# Exploring minibinder edits against a Knr4/Smi1-like protein

The target is a Knr4/Smi1-like domain-containing protein from Actinomycetes, and the sequence used here may be one domain of it. The site consists largely of loops, with some helix and strand residues, and mixes aromatic rings with charged and small polar side chains.

Target sequence: MNEIFEDGDFYTGPPLSVDMISRAEQALGLQLPSSYVAALSEKNGGVLKRRRFPTKFATSWAVDHFEIRALLGIGGKWGIDSSSGLGSADLIAEWGYPEIGVVICDMPSGGHDAVMLDYSESGPSGEPSVAYIDEDRVPRKVAGSFEEFLSRLVPCGPPI

The starting minibinder has 89 residues: GPYSFSSFDGMDKEDLLEIIILQGVSEEEAREIVSEMSLKSLQNGIRNYYEARDKLFDMGLTVDYLQEHFSMAEFLKAYLLEYGDEDDQ

This is the structural model for those sequences.
């Protein structure tokens, strides 16, 4: 049983290989964090079991959180480096997100908001932080690393 | 806002089926809808649904508020039925 992903194939790419990582890094012009690669080692993207991220600021979702749907993988149709219209570069161009790094999540909004690896302070070869991008397109740092981001995800609450 | 376009143009019917199910539509109803609509009509209908949601966010409504007061599954189905009846030509 995969620890972080729901069962099923949605958002899941081919099994992750070293070649796929190298191609994505070359295409994106940056080094991917080892914690992100590790999260994809057993399943290369998918719908997450824990999809809510608590915030100390109001978001388009709520006064104190946002939600994500899926962690994007590497390679294939759904990957961050995809040229099929579903990859990070296509999403940035289509939705007008800041050019600070890589879109790594699919959002239930369909594109109104985003979660990105943010290389603006680290440079392309450093350890990126994680930023939340809402309607105003101003990046808000939500974690100092992908590992921290993933660890702070919680289950969705029940419908009220 | 100026960002009303979505990336659904790259998705096939199986991908769009999963999106419909994730919005809360039952698998049985979702499969019936997908079987009855063209790929283009599904892409357009789902895009228009998300664009409508984006406008509600521009008005200051949150997703939590919408989910508390509306069935998002029924809202999506209404948009799909409207575009399923349209002439694509």
């Amino acid at each position: 049983m995969n620890e972080i992903f729901e069962d099923g194939d949605f958002y899941t790419g081919p099994p992750l290989s070293v070649d796929m990582i190298s191609r994505a890094e070359q295409a994106l012009g940056l080094q991917l964090p080892s914690s992100y690669v590790a999260a994809l080692s057993e399943k290369n993207g998918g719908v997450l079991k824990r999809r809510r991220f608590p915030t100390k600021f109001a978001t388009s979702w709520a006064v104190d959180h946002f939600e994500i749907r899926a962690l994007l993988g590497i390679g294939g149709k759904w990957g961050i480096d995809s040229s099929s219209g579903l990859g990070s570069a296509d999403l940035i161009a289509e939705w007008g997100y800041p050019e600070i790094g890589v879109v790594i999540c699919d959002m239930p909004s369909g594109g109104h908001d985003a979660v990105m690896l943010d290389y603006s302070e680290s440079g392309p070869s450093g350890e990126p932080s994680v930023a939340y991008i809402d309607e105003d397109r101003v990046p808000r740092k939500v974690a100092g690393s992908f590992e921290e981001f993933l660890s702070r995800l919680v289950p969705c609450g029940p419908p009220i | 806002g100026p960002y009303s376009f979505s990336s659904f143009d790259g998705m096939d019917k199986e991908d769009l089926l999963e999106i419909i199910i994730l919005q809360g539509v039952s698998e049985e109803e979702a499969r019936e809808i997908v079987s009855e609509m063209s790929l283009k009509s599904l892409q357009n209908g789902i895009r228009n649904y998300y664009e409508a949601r984006d406008k509600l966010f521009d008005m200051g409504l949150t997703v939590d508020y919408l989910q508390e007061h509306f069935s998002m599954a029924e809202f999506l189905k209404a948009y799909l039925l409207e575009y399923g009846d349209e002439d694509d030509q």

All structures and outcomes here are computed estimates that would take experiments to confirm. Each trial edits the baseline, meaning the best design so far, and is compared with it. Edits are always in the binder, and target residues are marked as such. The starting design cannot be placed reliably on the target.

## Trial 1: S7A

What happens when serine in the binder's first helix becomes alanine?

Result: S7A is predicted to be tolerated, with little change. Removing the hydroxyl leaves the binder's placement just as uncertain, and the baseline stays.

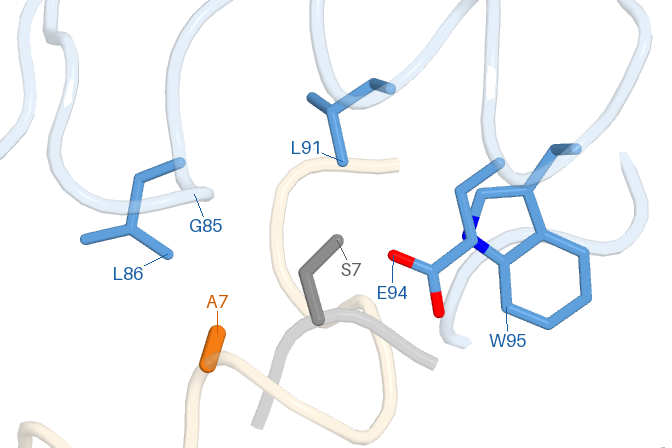
S7A is shown near target L86, E94 and W95, with the old side chain gray, the new one orange and target residues blue. Throughout, dashed lines are the polar contacts of just the one model drawn; the text follows the consensus of the predictions, so the two can differ.

## Trial 2: D64F

How does phenylalanine fare in place of aspartate in helix 5?

Result: D64F is predicted to diminish binding and is dropped. A small acid becomes a large nonpolar ring, but neither version has a dependable pose, so contacts cannot explain the decline.

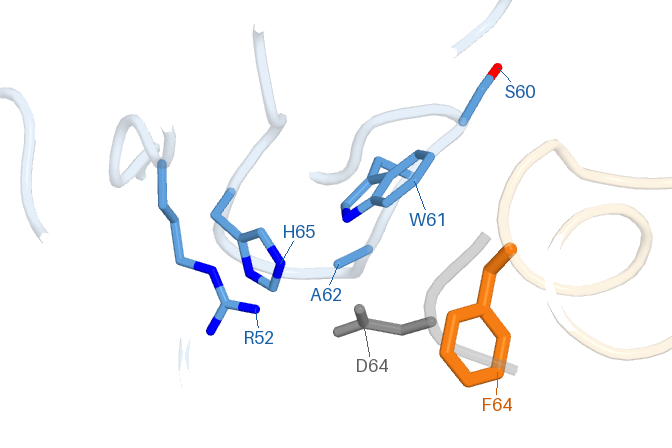
D64F appears beside target R52, W61 and H65.

## Trial 3: I19W

Does tryptophan in place of isoleucine in helix 2 make a difference?

Result: Predicted binding is essentially unchanged by I19W. The bulkier side chain does not settle where the binder sits, and isoleucine is retained.

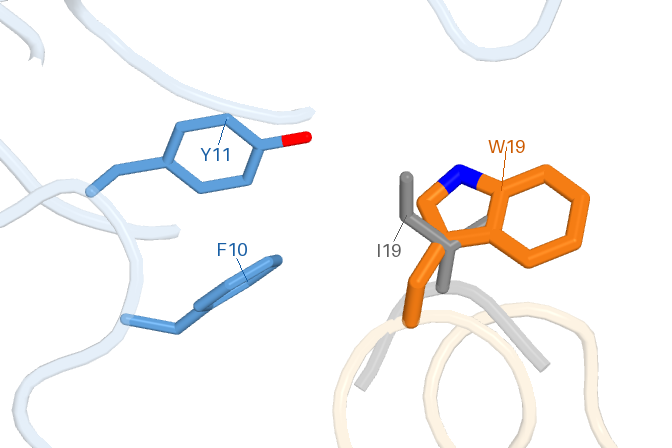
I19W is drawn with target F10 and Y11.

## Trial 4: M11R, Y50Q, D58N and E68N

What follows from these edits across a loop and helices 4 and 5?

Result: The variant is expected to be a weaker binder and is set aside. It loses two acids, a ring and a methionine while gaining a positive charge. With its placement unresolved, the cause is unknown.

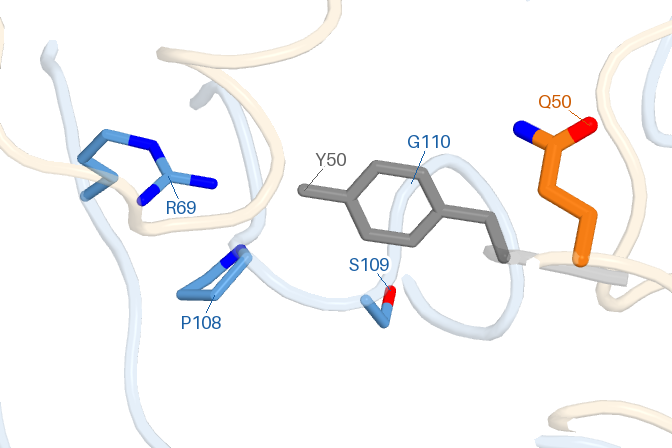
Y50Q is shown with target R69, P108, S109 and G110.

## Trial 5: D15P

How does helix 2 respond to proline in place of aspartate?

Result: D15P is predicted to be damaging, so aspartate stays. Proline lacks the backbone hydrogen that helices use for bonding and may disturb this one, though there are no reliable contacts to examine.

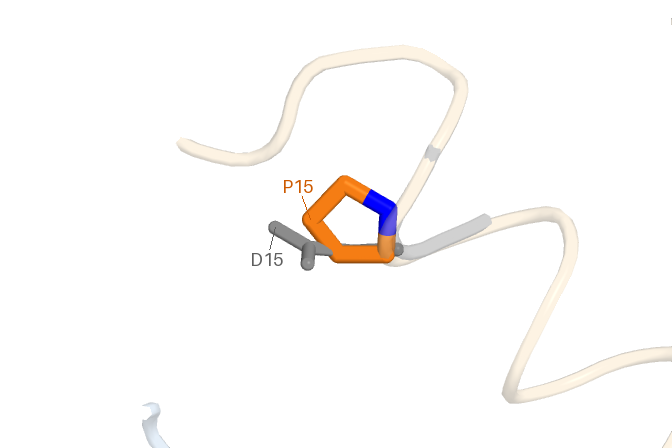
D15P is shown with the old binder laid onto the new pose and no target residue near enough to draw.

## Trial 6: F5R, D15E, L22F and D54P

What if the opening loop and helices 2 and 4 change together?

Result: This set is predicted to diminish binding and is not kept. Proline could strain helix 4, but the pose remains uncertain and any of the edits might contribute.

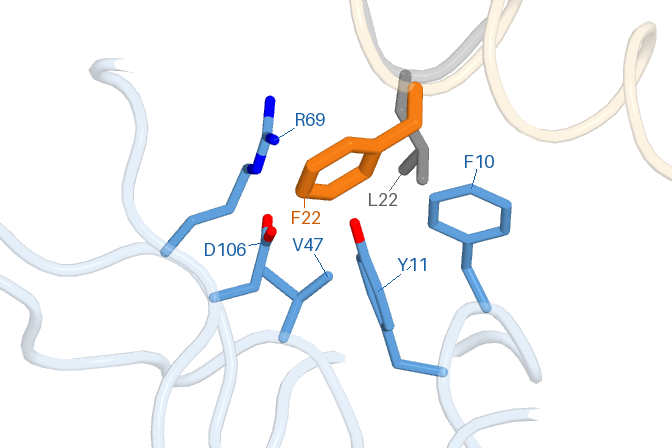
L22F appears near target F10, V47 and R69, with the old binder laid onto the new pose.

## Trial 7: S7K

What happens when serine in helix 1 becomes lysine?

Result: S7K is predicted to boost binding greatly, and it enters the baseline. The binder now takes a well-defined position. Its K7 forms a salt bridge with target D106, rests against target G110 and hydrogen bonds to that glycine's backbone. Since alanine made no difference here, the likely benefit is lysine's reach and positive tip, rather than the removal of serine.

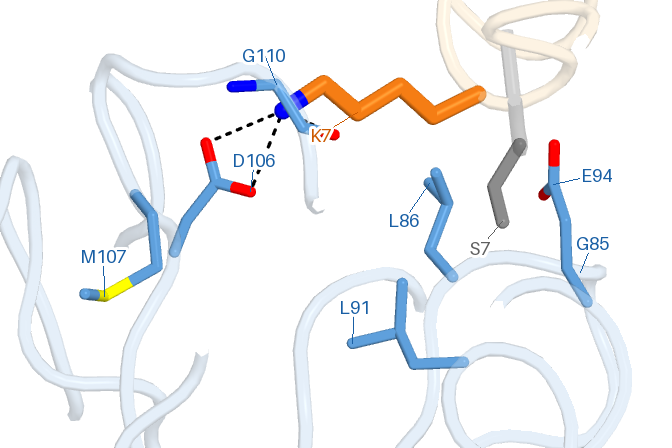
S7K is drawn among target L86, D106 and G110.

## Trial 8: G1Q, Y3F, K7A and Q67A

How do two loop edits fare alongside alanines in helices 1 and 5?

Result: The combination is predicted to be severely damaging and is discarded. In the baseline, Y3 touches target W95, K7 pairs with target D106 and Q67 meets the target's C-terminal tail, while G1 has no lasting partner. After the edits, the binder can no longer be placed reliably. Losing lysine is a plausible cause given the earlier single edits at position 7, but this trial does not isolate it.

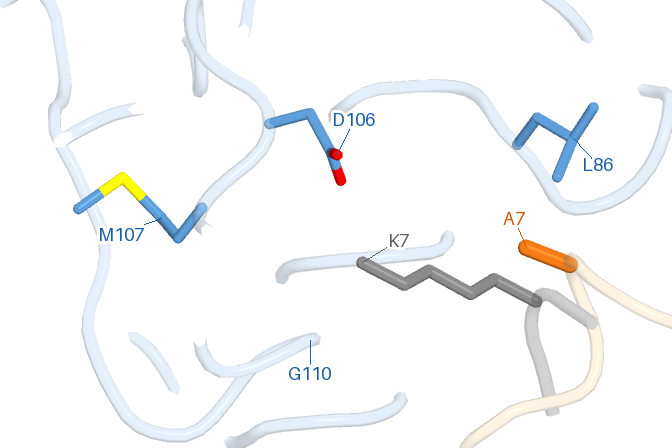
K7A is shown beside target L86, D106, M107 and G110.

## Trial 9: Q67N

Does shortening this helix 5 amide by one carbon matter?

Result: Q67N is predicted to be tolerated, and the baseline keeps glutamine. Asparagine still touches target I160 but gives up target G157 and P158, including a hydrogen bond to the latter's backbone. Meanwhile binder I19 reaches target R69, and binder T62 meets target W61 and A62. The lost tail contacts may be minor, or offset by these gains.

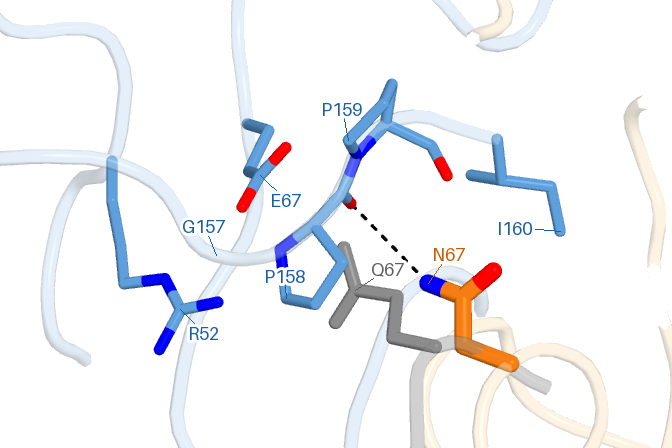
Q67N appears with target G157, P158, P159 and I160.

## Trial 10: G10A, E18Q, Y50I and V63Q

What comes of one edit each in helices 1, 2, 4 and 5?

Result: Together they are predicted to be advantageous, and all four join the baseline. The pose shifts. Binder A10 leans on target L86, whereas glycine made a backbone hydrogen bond to target K77. Binder Q18 lies against target F10, as glutamate did. Binder I50 loses tyrosine's hydrogen bond to target R69 and only grazes target S109 and G110.

Binder Q63 keeps valine's contact with target W61, leaves target I160, and adds backbone-to-backbone hydrogen bonds with target S60 and W61. Binder Q23 also bonds to the backbone of target P108. These links may outweigh the losses, but no single edit can take the credit.

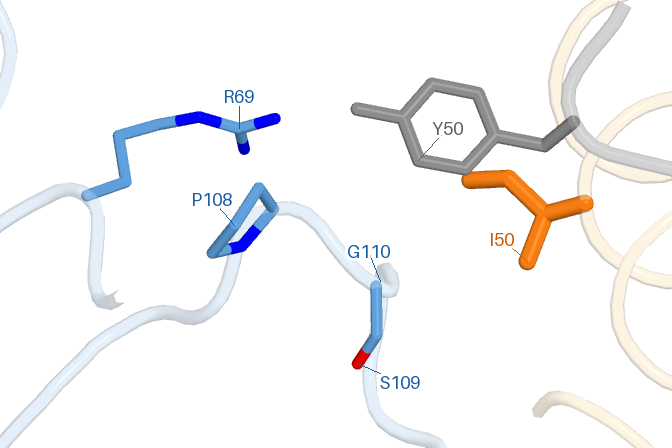
Y50I is drawn near target R69, P108, S109 and G110.

## Trial 11: F57V

What is the effect of trading phenylalanine for valine in helix 4?

Result: The F57V variant is expected to be a stronger binder and becomes the baseline. The ring touched target S60, W61 and H112, of which valine keeps only H112. Elsewhere, binder L22 meets target V47, binder I50 meets target W95 and binder Q63 gains a hydrogen bond to target S60, although binder I19 and R53 lose contacts. A smaller side chain may let neighbouring surfaces fit together better.

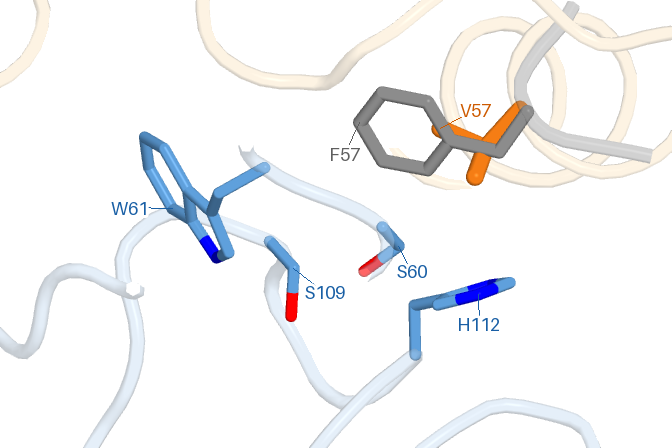
F57V is shown with target S60, W61, S109 and H112.

## Trial 12: I19L, D54L, Q63S and D64F

How does the binder fare with these changes to helices 2, 4 and 5?

Result: They are predicted to diminish binding sharply, and none is kept. Binder L19 adds contact with target R69, but L54 exchanges a hydrogen bond to target H112 for packing against target W95 and H112. Binder S63 loses the bonds to target S60 and D113, and binder F64 loses the one to target H65. Nonpolar contact seems a poor replacement for these bonds collectively, though each edit's share is unknown.

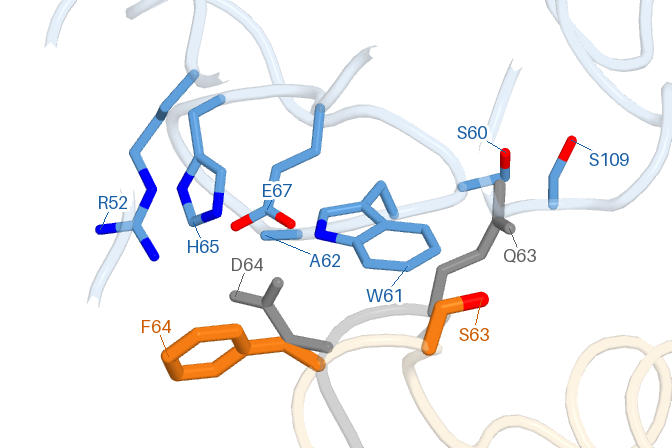
D64F and Q63S appear beside target S60, W61, A62 and H65.

## Trial 13: D64T

What does threonine do in place of aspartate in helix 5?

Result: D64T is predicted to be tolerated, with no clear gain, so aspartate remains. Threonine still touches target W61 and bonds to its backbone. It removes a negative charge near target E67 but also loses the hydrogen bond to target H65, and these effects may cancel.

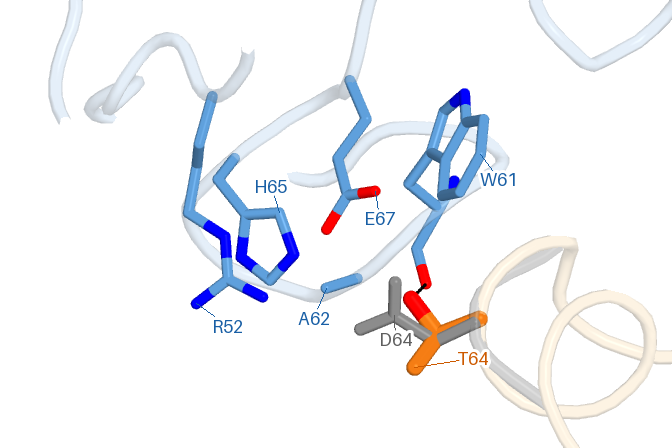
D64T is drawn with target W61, H65 and E67.

## Trial 14: F5L, K7Q, V57N and T62I

What happens when two loop residues become aliphatic and two helix residues become amides?

Result: A much weaker binder is expected, and the baseline stands. The pose moves, and binder Q7 hydrogen bonds to target W95 and the G110 backbone but lacks the salt bridge to target D106. Binder L5 still touches target W95, binder N57 leaves target H112 for the backbone of target S60, and binder I62 loses threonine's faint contacts. The missing charge at position 7 may matter, but the other edits confound that reading.

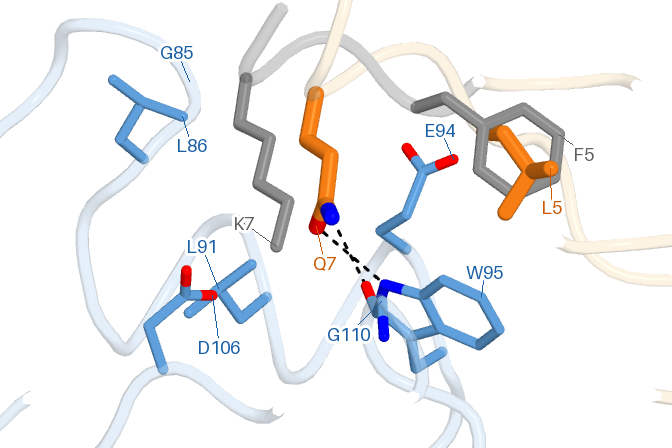
K7Q and F5L are shown among target E94, W95, D106 and G110.

## Trial 15: F5Y

Does adding a hydroxyl to this ring in the opening loop change anything?

Result: F5Y leaves predicted binding about level and is not adopted. Both rings rest against target W95, which suggests that the hydroxyl adds little.

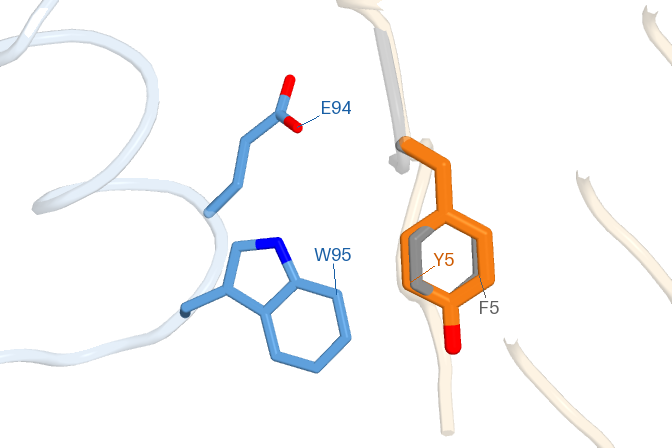
F5Y appears next to target E94 and W95.

## Trial 16: Q63I

How does isoleucine compare with glutamine in helix 5?

Result: Q63I is predicted to be damaging, so glutamine stays. Isoleucine preserves backbone pairing with the target loop and contact with target W61, but cannot make glutamine's side-chain hydrogen bonds to target S60 and D113. Binder L22 and I50 also lose target V47 and W95, respectively, while other contacts form. This spot probably prefers a side chain with polar reach.

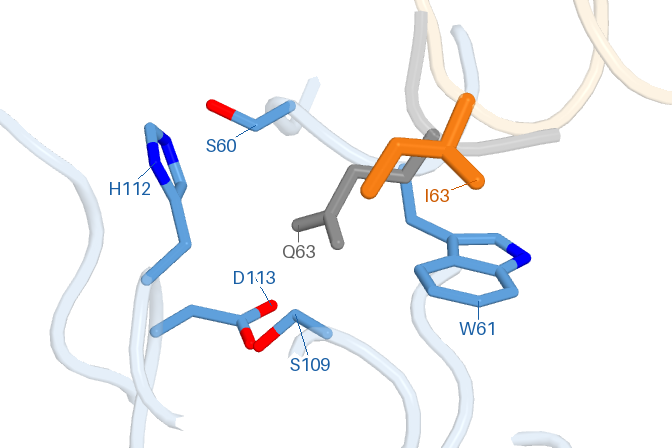
Q63I is drawn near target S60, W61 and D113.

## Trial 17: Y3F, D54R, Q63H and D64E

What results from editing the opening loop along with helices 4 and 5?

Result: The set is predicted to be tolerated, and the baseline is unchanged. Binder F3 loses target W95, and binder R54 touches target H112 without aspartate's hydrogen bond. Binder H63 keeps backbone pairing with target S60 but lacks glutamine's side-chain bonds. The longer binder E64 gains a salt bridge to target R52, which may help balance those losses.

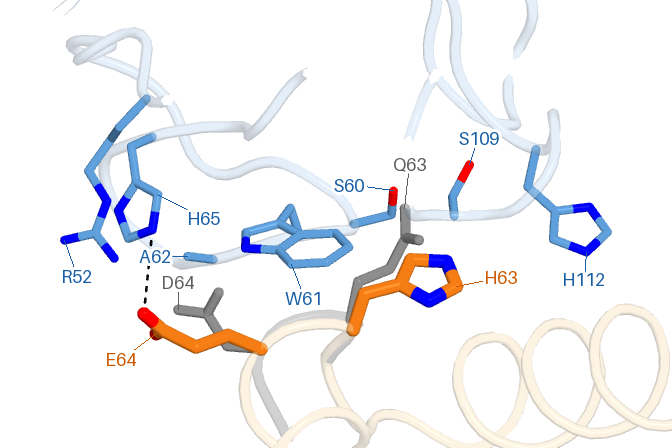
Q63H and D64E are shown with target R52, S60, W61 and H65.

## Trial 18: I19Q

What if isoleucine in helix 2 becomes glutamine?

Result: I19Q is predicted to be roughly neutral and is not carried forward. Glutamine stays against target F10 and adds hydrogen bonds to target Y11 and R69. However, the binder's opening loop loses contacts with target E94 and W95, so gains in one place may be paid for in another.

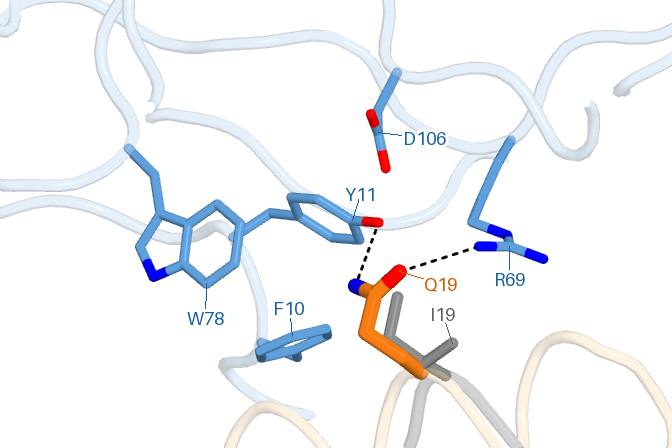
I19Q appears beside target F10, Y11 and R69.

## Which design ranks highest?

The trial 11 variant ranks highest, carrying S7K, G10A, E18Q, Y50I, F57V and V63Q. It is expected to be a far stronger binder than the start, and its interface is modelled with confidence.

Its sequence is: GPYSFSKFDAMDKEDLLQIIILQGVSEEEAREIVSEMSLKSLQNGIRNYIEARDKLVDMGLTQDYLQEHFSMAEFLKAYLLEYGDEDDQ

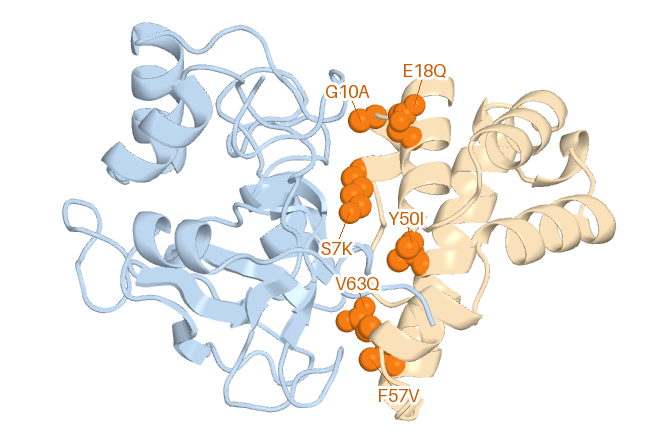
The whole final complex shows the target in pale blue, the binder in pale orange and side chains that differ from the start as orange spheres.

## What does this target want from a binder?

Most clearly, the predictions favor lysine at binder position 7, where a long, positive side chain reaches target D106 and the backbone of target G110. They also favor glutamine at 63, bonding to target S60 and D113, although histidine is tolerated alongside other edits. At 57, compact valine against target H112 is preferred to phenylalanine. Position 64 bonds to the backbone of target W61 and accepts aspartate, threonine or, in combination, glutamate.

Around these positions, the modelled interface covers the target's aromatic residues. Binder Y3, F5 and I50 meet target W95, with tyrosine serving equally at 5. Binder D15, Q18, I19 and L22 gather around target F10, with glutamine also accepted at 19. Binder D15 additionally pairs with target K77, and binder S4 and S6 hydrogen bond to target E94.

The predictions argue against isoleucine at 63 and, on the poorly placed starting design, against proline at 15 or phenylalanine at 64. They also disfavor combinations that remove the lysine at 7 or strip the hydrogen bonds from positions 54, 63 and 64 together.